How does a binder grip a surface where charged side chains surround only a little exposed hydrocarbon? This site on the regulatory protein RecX from Spiribacter mixes several arginines and a few acids with leucine, alanine and methionine. Covering charged groups displaces their water, a cost that new interactions must repay.

The target sequence: MADAPEESSPEAIRECCIRLLARREHSRLELQRKLEAREFPRAAIPAVLDALTEENLLSDQRFAEMFARTRCENGQGPMKIRADLQARGIDSAEIDRSLELVDDTWLDYCRAAWRRRFGVAPADRRDWSRQARFLAGRGFSAELVRRVLDETANEADNTDI

The starting binder, a nanobody: QVQLQQSGGGLVQAGGSLRLSCAASGRTSSISVMGWFRQAPGKEREFVGGIRLSSGIITYADSVRGRFTISRDDAKATVYLQMNSLKPEDTAVYYCATDRYGIDILDAGRYPIWGQGTQVTVSS

Co-folded model of the target and the binder:
Amino acid sequence: MADAPEESSPEAIRECCIRLLARREHSRLELQRKLEAREFPRAAIPAVLDALTEENLLSDQRFAEMFARTRCENGQGPMKIRADLQARGIDSAEIDRSLELVDDTWLDYCRAAWRRRFGVAPADRRDWSRQARFLAGRGFSAELVRRVLDETANEADNTDI
Amino acid sequence: QVQLQQSGGGLVQAGGSLRLSCAASGRTSSISVMGWFRQAPGKEREFVGGIRLSSGIITYADSVRGRFTISRDDAKATVYLQMNSLKPEDTAVYYCATDRYGIDILDAGRYPIWGQGTQVTVSS
């Protein structure tokens, strides 16, 4: 028993984790949930995850940084990213750090999301509200949304052609 | 931006060895994975192996496991593919690729940045 791997042995759990981590970063909670879904015994999981963390194979910090950068490049705002990281077991301090480490300002990301989806200043107040709801749904704060949409309306009014 | 420069490759007899290099330049601190892919004539590009640079975890395709070895030299920002016990079916153009986020090491469609490709030919 001790010398041979079993379906539920610490060695089997570790091999599963290494396969998952090789493909992409995971949070500790995300990895735990995947192991539980594969019916590994809950009592055996913490020690394996602790060992992987000590070996720097598992890192909530790397997961959170990758997640935040990926999602903001795909047009998601900080409120959505925060909620998604919280759901994956990342603590508030790490979330704050990850949101600060993105490459551009959140205003720039909001502006890019607007340009990708709309690209044309709101035609009237109803269109302004429609565009605002989309950006808010992406996770941008009301302040950022207002700044971007007001900026685009002012530029349209002031453009000399 | 990151650029990848490949070197190595060439013609070798079956059972021989070659070492491919993939040197990154530019903003190399921003990359998280280096993948090796190959494309034989008339076939789709396939995963060969890859490394997650932060953790050091290495993955190999089943077809090359035990014969190919990935290593790195961080000072040179270079990843190597040591290919041993080469077979005629290893003949292909080999590419290295990198992704800033490392979302899926196996998926060629997730890699925005590619090396120029290097021919490896294994004669019988």

Numbering is sequential along each chain and follows no antibody scheme. All structures here are computed, and every effect on binding is a judgment drawn from a modelled interface, not a measurement.

At the start, the binder's CDR2 loop lies against target Leu21, Ala22 and Leu57, while CDR3 spans target Arg23 and the helix bearing Arg69. Every change is made in the binder, and each variant is compared with the reference, the best design so far.

With arginine in place of Ser30, is the variant predicted to bind more strongly than the reference, or more weakly?

Result: Neither; predicted binding is equivalent, and serine stays. Ser30, in CDR1, has no steady target contact, whereas arginine forms a salt bridge with target Asp103. The pairing may only repay the cost of desolvating and ordering a long side chain.

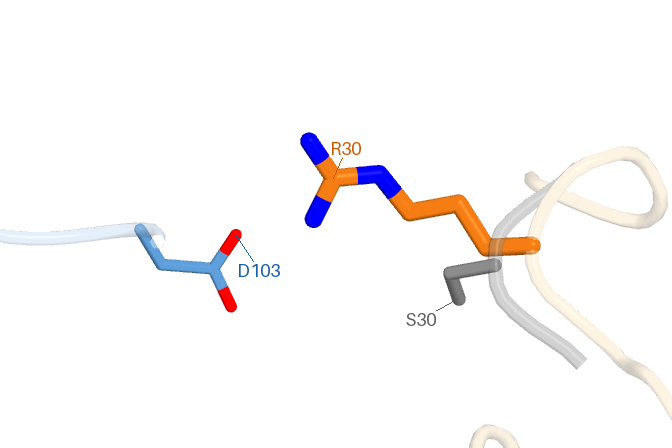
Arginine (orange) in place of Ser30 (gray), with target Asp103 (blue). Throughout, dashed lines are the polar contacts of just the one model drawn; some don't hold up in repeat predictions, and the text doesn't count them.

Does modelled binding survive valine in place of Ile57 together with isoleucine in place of Leu106?

Result: No, it is predicted to weaken greatly, and both changes are dropped. In the reference, Ile57 rests on target Leu21, Ala22 and Leu57, and Leu106 on target Arg23. The variant cannot be placed reliably. Hydrophobic shape may matter, but neither change can be blamed alone.

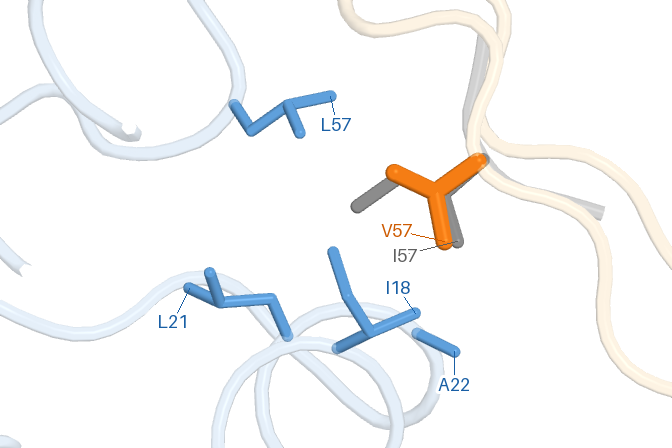
Valine in place of Ile57, with target Ile18, Leu21, Ala22 and Leu57.

What is the computed net effect of glycine in place of Arg27 plus arginine in place of Ser54?

Result: A net gain in predicted binding, making this the reference. Position 27 in CDR1 has no lasting target contact before or after. In CDR2, Arg54 keeps serine's contact with target Arg62 and adds a salt bridge to target Glu65. Either change could be responsible.

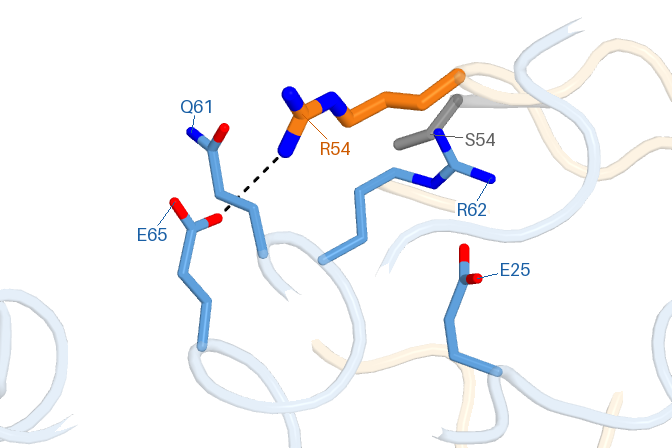
Arginine in place of Ser54, with target Glu25, Gln61, Arg62 and Glu65.

Does proline in place of Ile105 give a stronger predicted binder than the reference, or a weaker one?

Result: A stronger one in the model, and it becomes the reference. Proline still lies against target Arg23 but, lacking an amide hydrogen, gives up isoleucine's backbone hydrogen bond to it. Binder Ser30 and Arg100 gain backbone hydrogen bonds to target Arg69, and binder Arg52 gains one to the backbone of target Ala22, while Tyr101 loses its bond to target Glu73. Proline may stiffen CDR3 in a shape that seats the binder better.

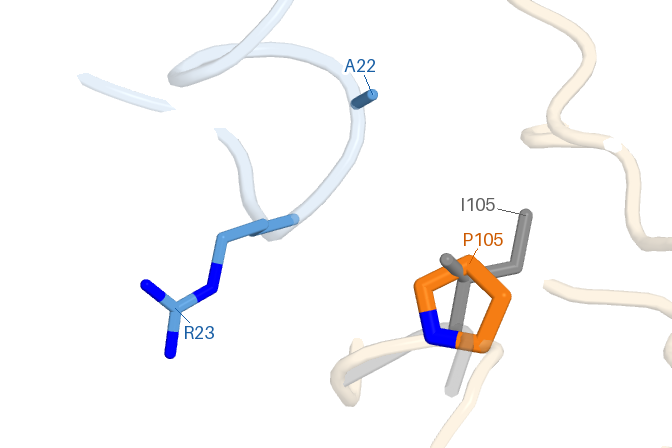
Proline in place of Ile105, with target Ala22 and Arg23.

Does predicted binding remain intact with phenylalanine in place of Ser55 and aspartate in place of Tyr101?

Result: No, computed binding falls sharply, and the reference stands. Ser55 only grazes target Asn56, Leu57 and Arg62, while Tyr101 lies across target Arg69, Thr70 and Glu73. No dependable pose emerges for the variant. Crowding at 55 and loss of the ring at 101 are both plausible causes.

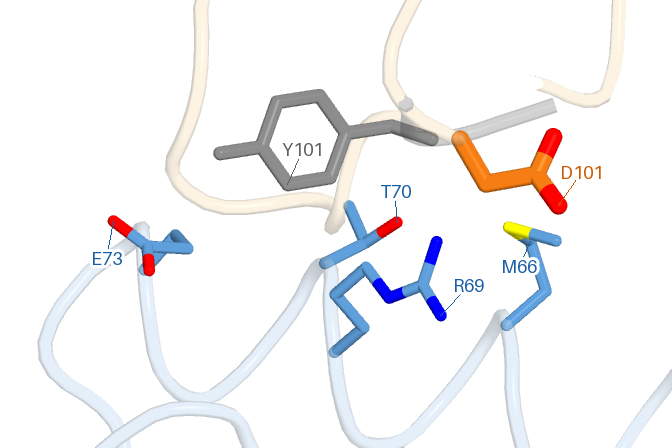
Aspartate in place of Tyr101, overlaid on the reference pose, with target Met66, Arg69, Thr70 and Glu73.

What net effect is expected from lysine in place of Asp104?

Result: A large loss in predicted binding, so aspartate stays. This CDR3 residue holds target Arg23 through packing, a salt bridge and a hydrogen bond between backbones. The variant has no convincing placement, probably because lysine turns attraction into repulsion.

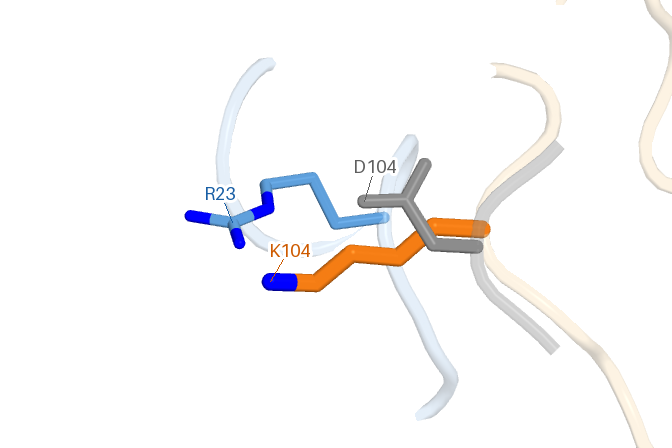
Lysine in place of Asp104, overlaid on the reference pose, with target Arg23.

Is the modelled binder stronger or weaker with phenylalanine in place of Ile57 and arginine in place of Tyr101?

Result: Far weaker by prediction, and neither change is kept. Phe57 retains isoleucine's contacts and adds target Ile18. Arg101 holds target Thr70 but loses tyrosine's packing against Arg69 and Glu73, and binder Ser30 loses its bond to target Arg69. Extra hydrophobic contact does not ensure a gain, though the two effects cannot be separated.

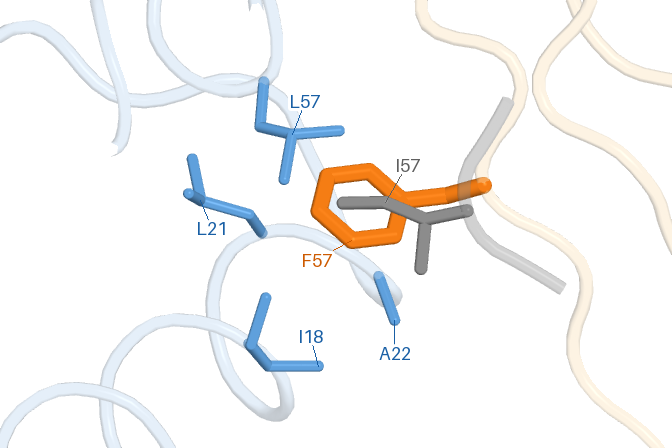
Phenylalanine in place of Ile57, with target Ile18, Leu21, Ala22 and Leu57.

Does computed binding withstand threonine in place of Arg52?

Result: No, it is predicted to weaken severely, and arginine stays. From CDR2, Arg52 hydrogen-bonds to the backbone of target Ala22 and Arg23 and leans on Ala22 and Arg24. Threonine is probably too short to do the same, and the variant's position on the target is uncertain.

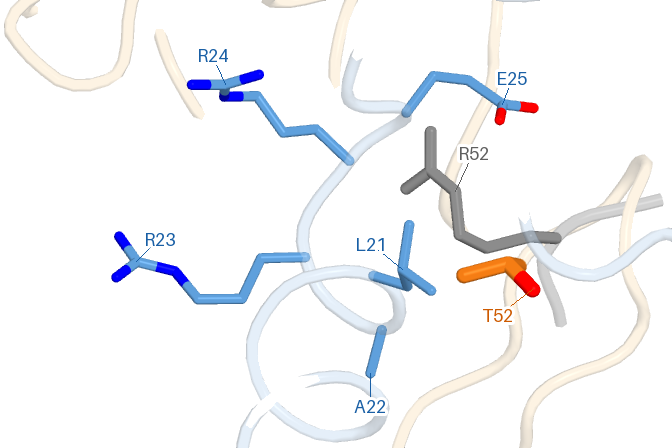
Threonine in place of Arg52, with target Leu21 through Glu25.

What is the predicted net effect of phenylalanine in place of Arg52 with asparagine in place of Arg100?

Result: A large loss in modelled binding, and both are discarded. The variant finds no reliable pose. Phenylalanine cannot donate Arg52's hydrogen bonds, and asparagine cannot form the salt bridge from Arg100, in CDR3, to target Asp103. Their shares of the loss are unresolved.

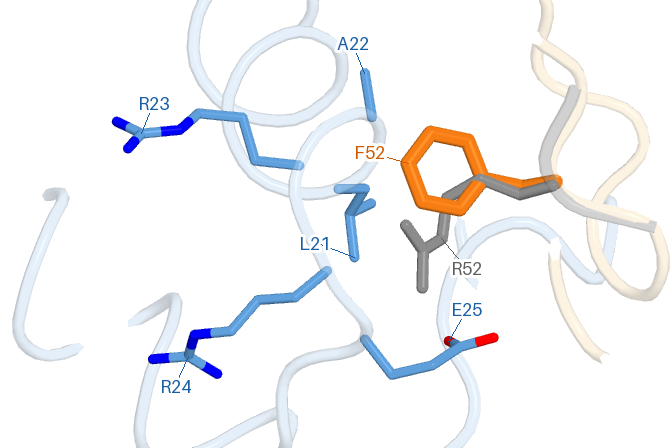
Phenylalanine in place of Arg52, overlaid on the reference pose, with target Leu21 through Glu25.

Which better describes the variant with glutamine in place of Asp104: a stronger predicted binder, or a weaker one?

Result: A much weaker one, as computed, so aspartate remains. Aspartate's hold on target Arg23 gives way to a complex that cannot be modelled with confidence. Since neutral glutamine fails as lysine does, avoiding repulsion seems insufficient; the negative charge, the short reach or both appear necessary.

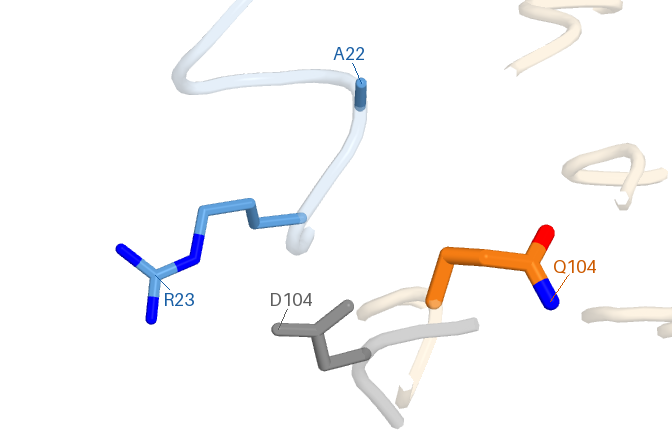
Glutamine in place of Asp104, overlaid on the reference pose, with target Ala22 and Arg23.

Is binding expected to survive leucine in place of Arg54?

Result: Yes, predicted binding is intact, and the reference is unchanged. Leucine keeps the contact with target Arg62, shedding both the salt bridge to target Glu65 and the positive charge beside Arg62. The lost attraction and relieved repulsion may roughly cancel.

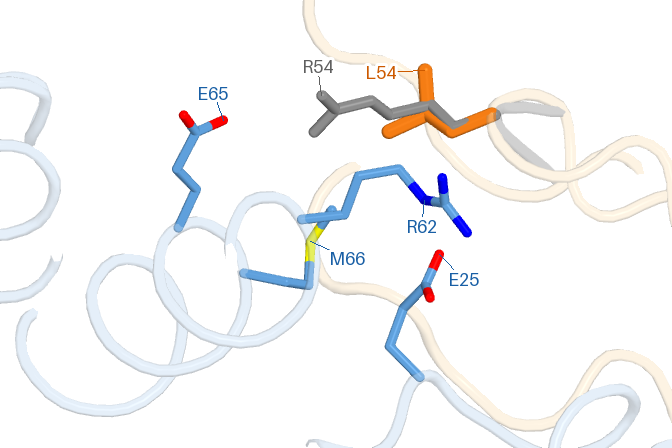
Leucine in place of Arg54, with target Glu25, Arg62, Glu65 and Met66.

What does glutamate in place of Arg100 do to modelled binding overall?

Result: A net loss is predicted, so arginine stays. The backbone hydrogen bond to target Arg69 persists, but the salt bridge to target Asp103 goes. Binder Ser30 and Tyr101 lose backbone bonds to target Arg69 and Thr70 respectively, and binder Ser32 leaves target Met66. Although an acid might seem suited to Arg69, nearby Asp103 may repel it.

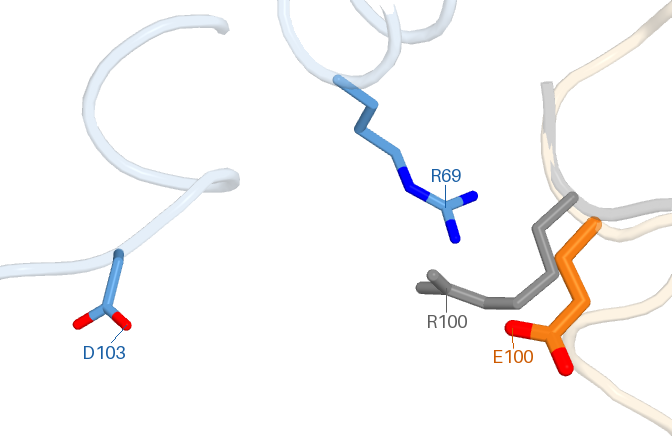
Glutamate in place of Arg100, with target Arg69 and Asp103.

With tryptophan in place of Arg100, is predicted binding stronger or weaker?

Result: Neither; it is computed to be equivalent, and the reference stands. Tryptophan also keeps the backbone bond while losing the salt bridge and the contacts of binder Ser30 and Ser32, but Tyr101 regains its hydrogen bond to target Glu73. The bridge thus looks dispensable, suggesting that glutamate's penalty involves its negative charge.

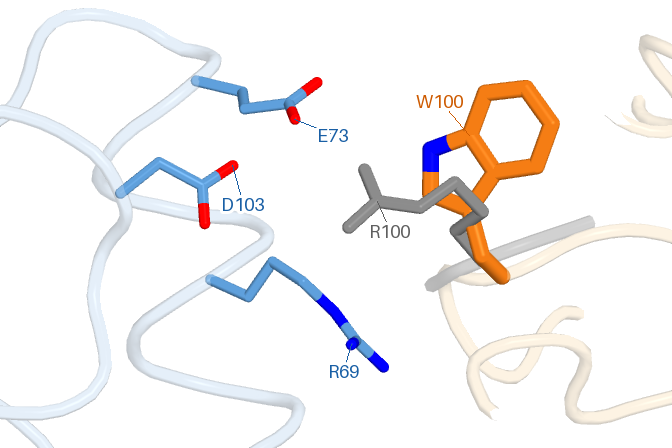
Tryptophan in place of Arg100, with target Arg69, Glu73 and Asp103.

Does modelled binding hold up with glycine in place of Arg54?

Result: Yes, and it is predicted to improve, giving a new reference. Glycine gives up the bridge to target Glu65 and only brushes target Asn56 and Arg62, while binder Ser55 settles onto target Leu57. Leucine also removes the charge beside Arg62 without a gain, so small size or backbone freedom is the likelier explanation.

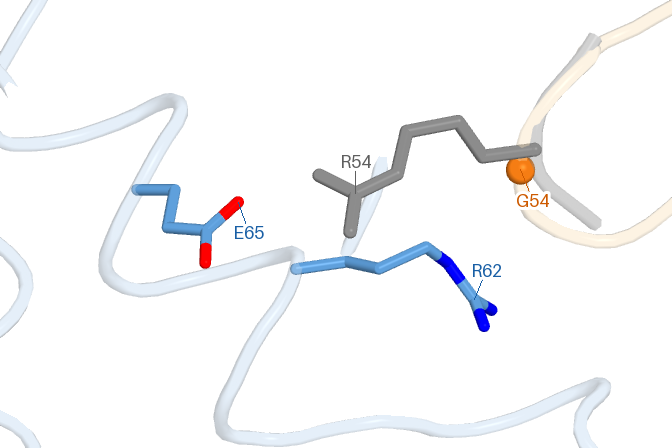
Glycine in place of Arg54, with target Arg62 and Glu65.

On this reference, what net effect is computed for arginine in place of Ser30?

Result: No net effect on predicted binding, and serine stays. Both residues make a backbone hydrogen bond to target Arg69. Arginine adds packing against it but also brings like charges together, which may offset the benefit.

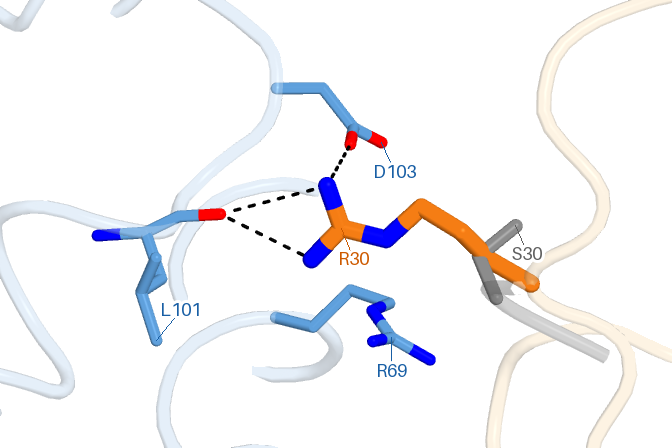
Arginine in place of Ser30, with target Arg69, Leu101 and Asp103.

Does isoleucine in place of Pro105 make the predicted binder stronger or weaker?

Result: Weaker in the model, so proline is retained. Proline sits against target Arg23, whereas isoleucine only skims Ala22 and Arg23 and does not recover its original backbone bond. New packing against target Arg23 by binder Arg52 and Leu106 apparently cannot compensate, consistent with proline shaping the loop.

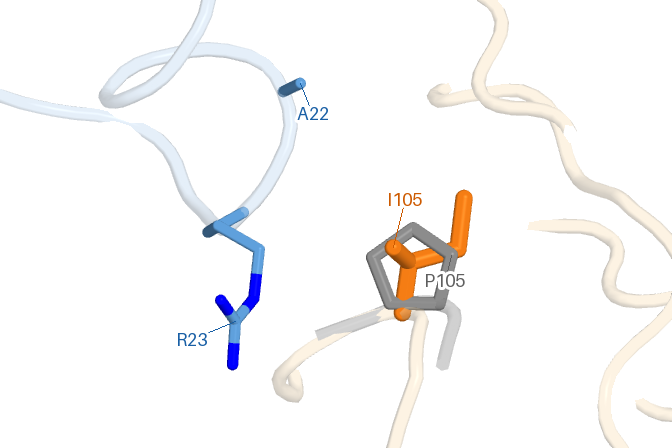
Isoleucine in place of Pro105, with target Ala22 and Arg23.

Does predicted binding survive methionine in place of Arg52 intact?

Result: No, it is computed to weaken, and arginine remains. Methionine preserves the packing against target Ala22 and Arg24 but loses the hydrogen bonds to the target backbone. The loss is milder than with threonine on an earlier reference, suggesting that length and hydrogen bonding both contribute.

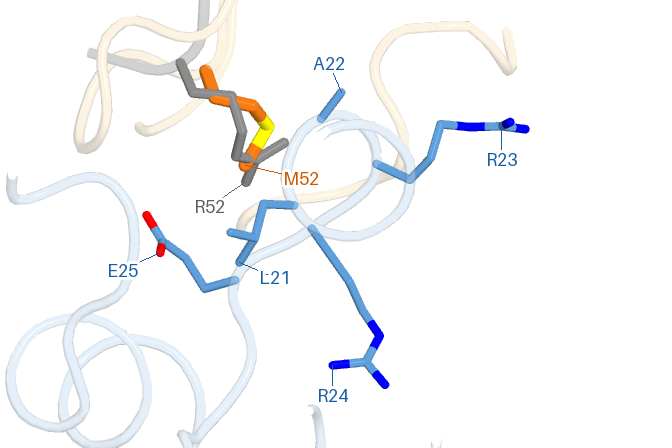
Methionine in place of Arg52, with target Leu21 through Glu25.

What is the expected net effect of valine in place of the binder's Ile103?

Result: No net effect on predicted binding, and isoleucine stays. Either side chain at this CDR3 position makes only glancing contact with target Arg23, so removing one carbon probably costs little.

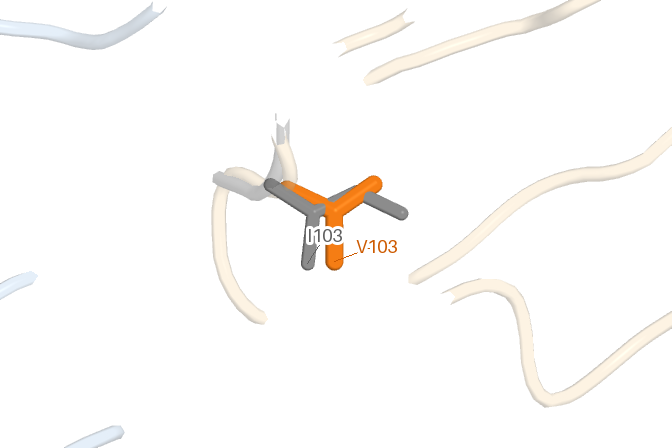
Valine in place of binder Ile103, with no target residue near enough to draw.

The best design overall carries glycine in place of Arg27, glycine in place of Ser54 and proline in place of Ile105. It is predicted to bind far better than the start, with a confidently modelled interface.

Its sequence: QVQLQQSGGGLVQAGGSLRLSCAASGGTSSISVMGWFRQAPGKEREFVGGIRLGSGIITYADSVRGRFTISRDDAKATVYLQMNSLKPEDTAVYYCATDRYGIDPLDAGRYPIWGQGTQVTVSS

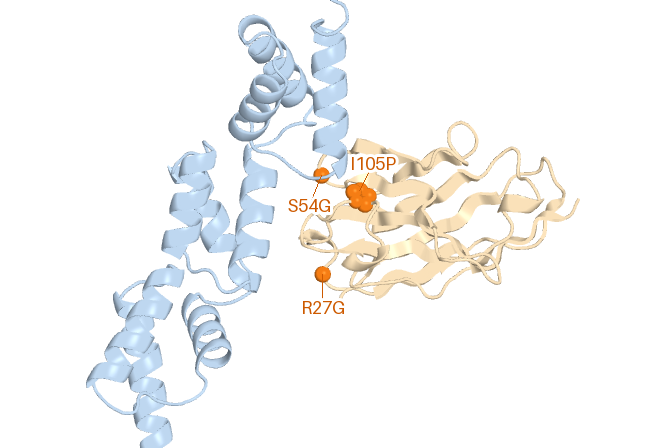
The final complex, with the target pale blue, the binder pale orange and side chains that differ from the start as orange spheres.

What does this target want from a binder? The predictions favor a firm hold on target Ala22 through Arg24. That means arginine at binder position 52 to reach and hydrogen-bond the backbone, aspartate at 104 to pair with target Arg23, and proline at 105 to rest against it. They also favor glycine at 54, which may let binder Ser55 approach target Leu57. Binder Ile57 on the hydrophobic patch and Tyr101 across target Arg69 and Glu73 look worth preserving, though both are changed only alongside other residues.

Binder positions 30 and 100 bond to target Arg69 through their backbones and allow some latitude, as does the lightly engaged binder position 103. The predictions disfavor an acid at 100, a neutral amide or positive charge at 104, and shorter or nonpolar side chains at 52. On this charged surface, they reward a well-seated loop more reliably than an added salt bridge.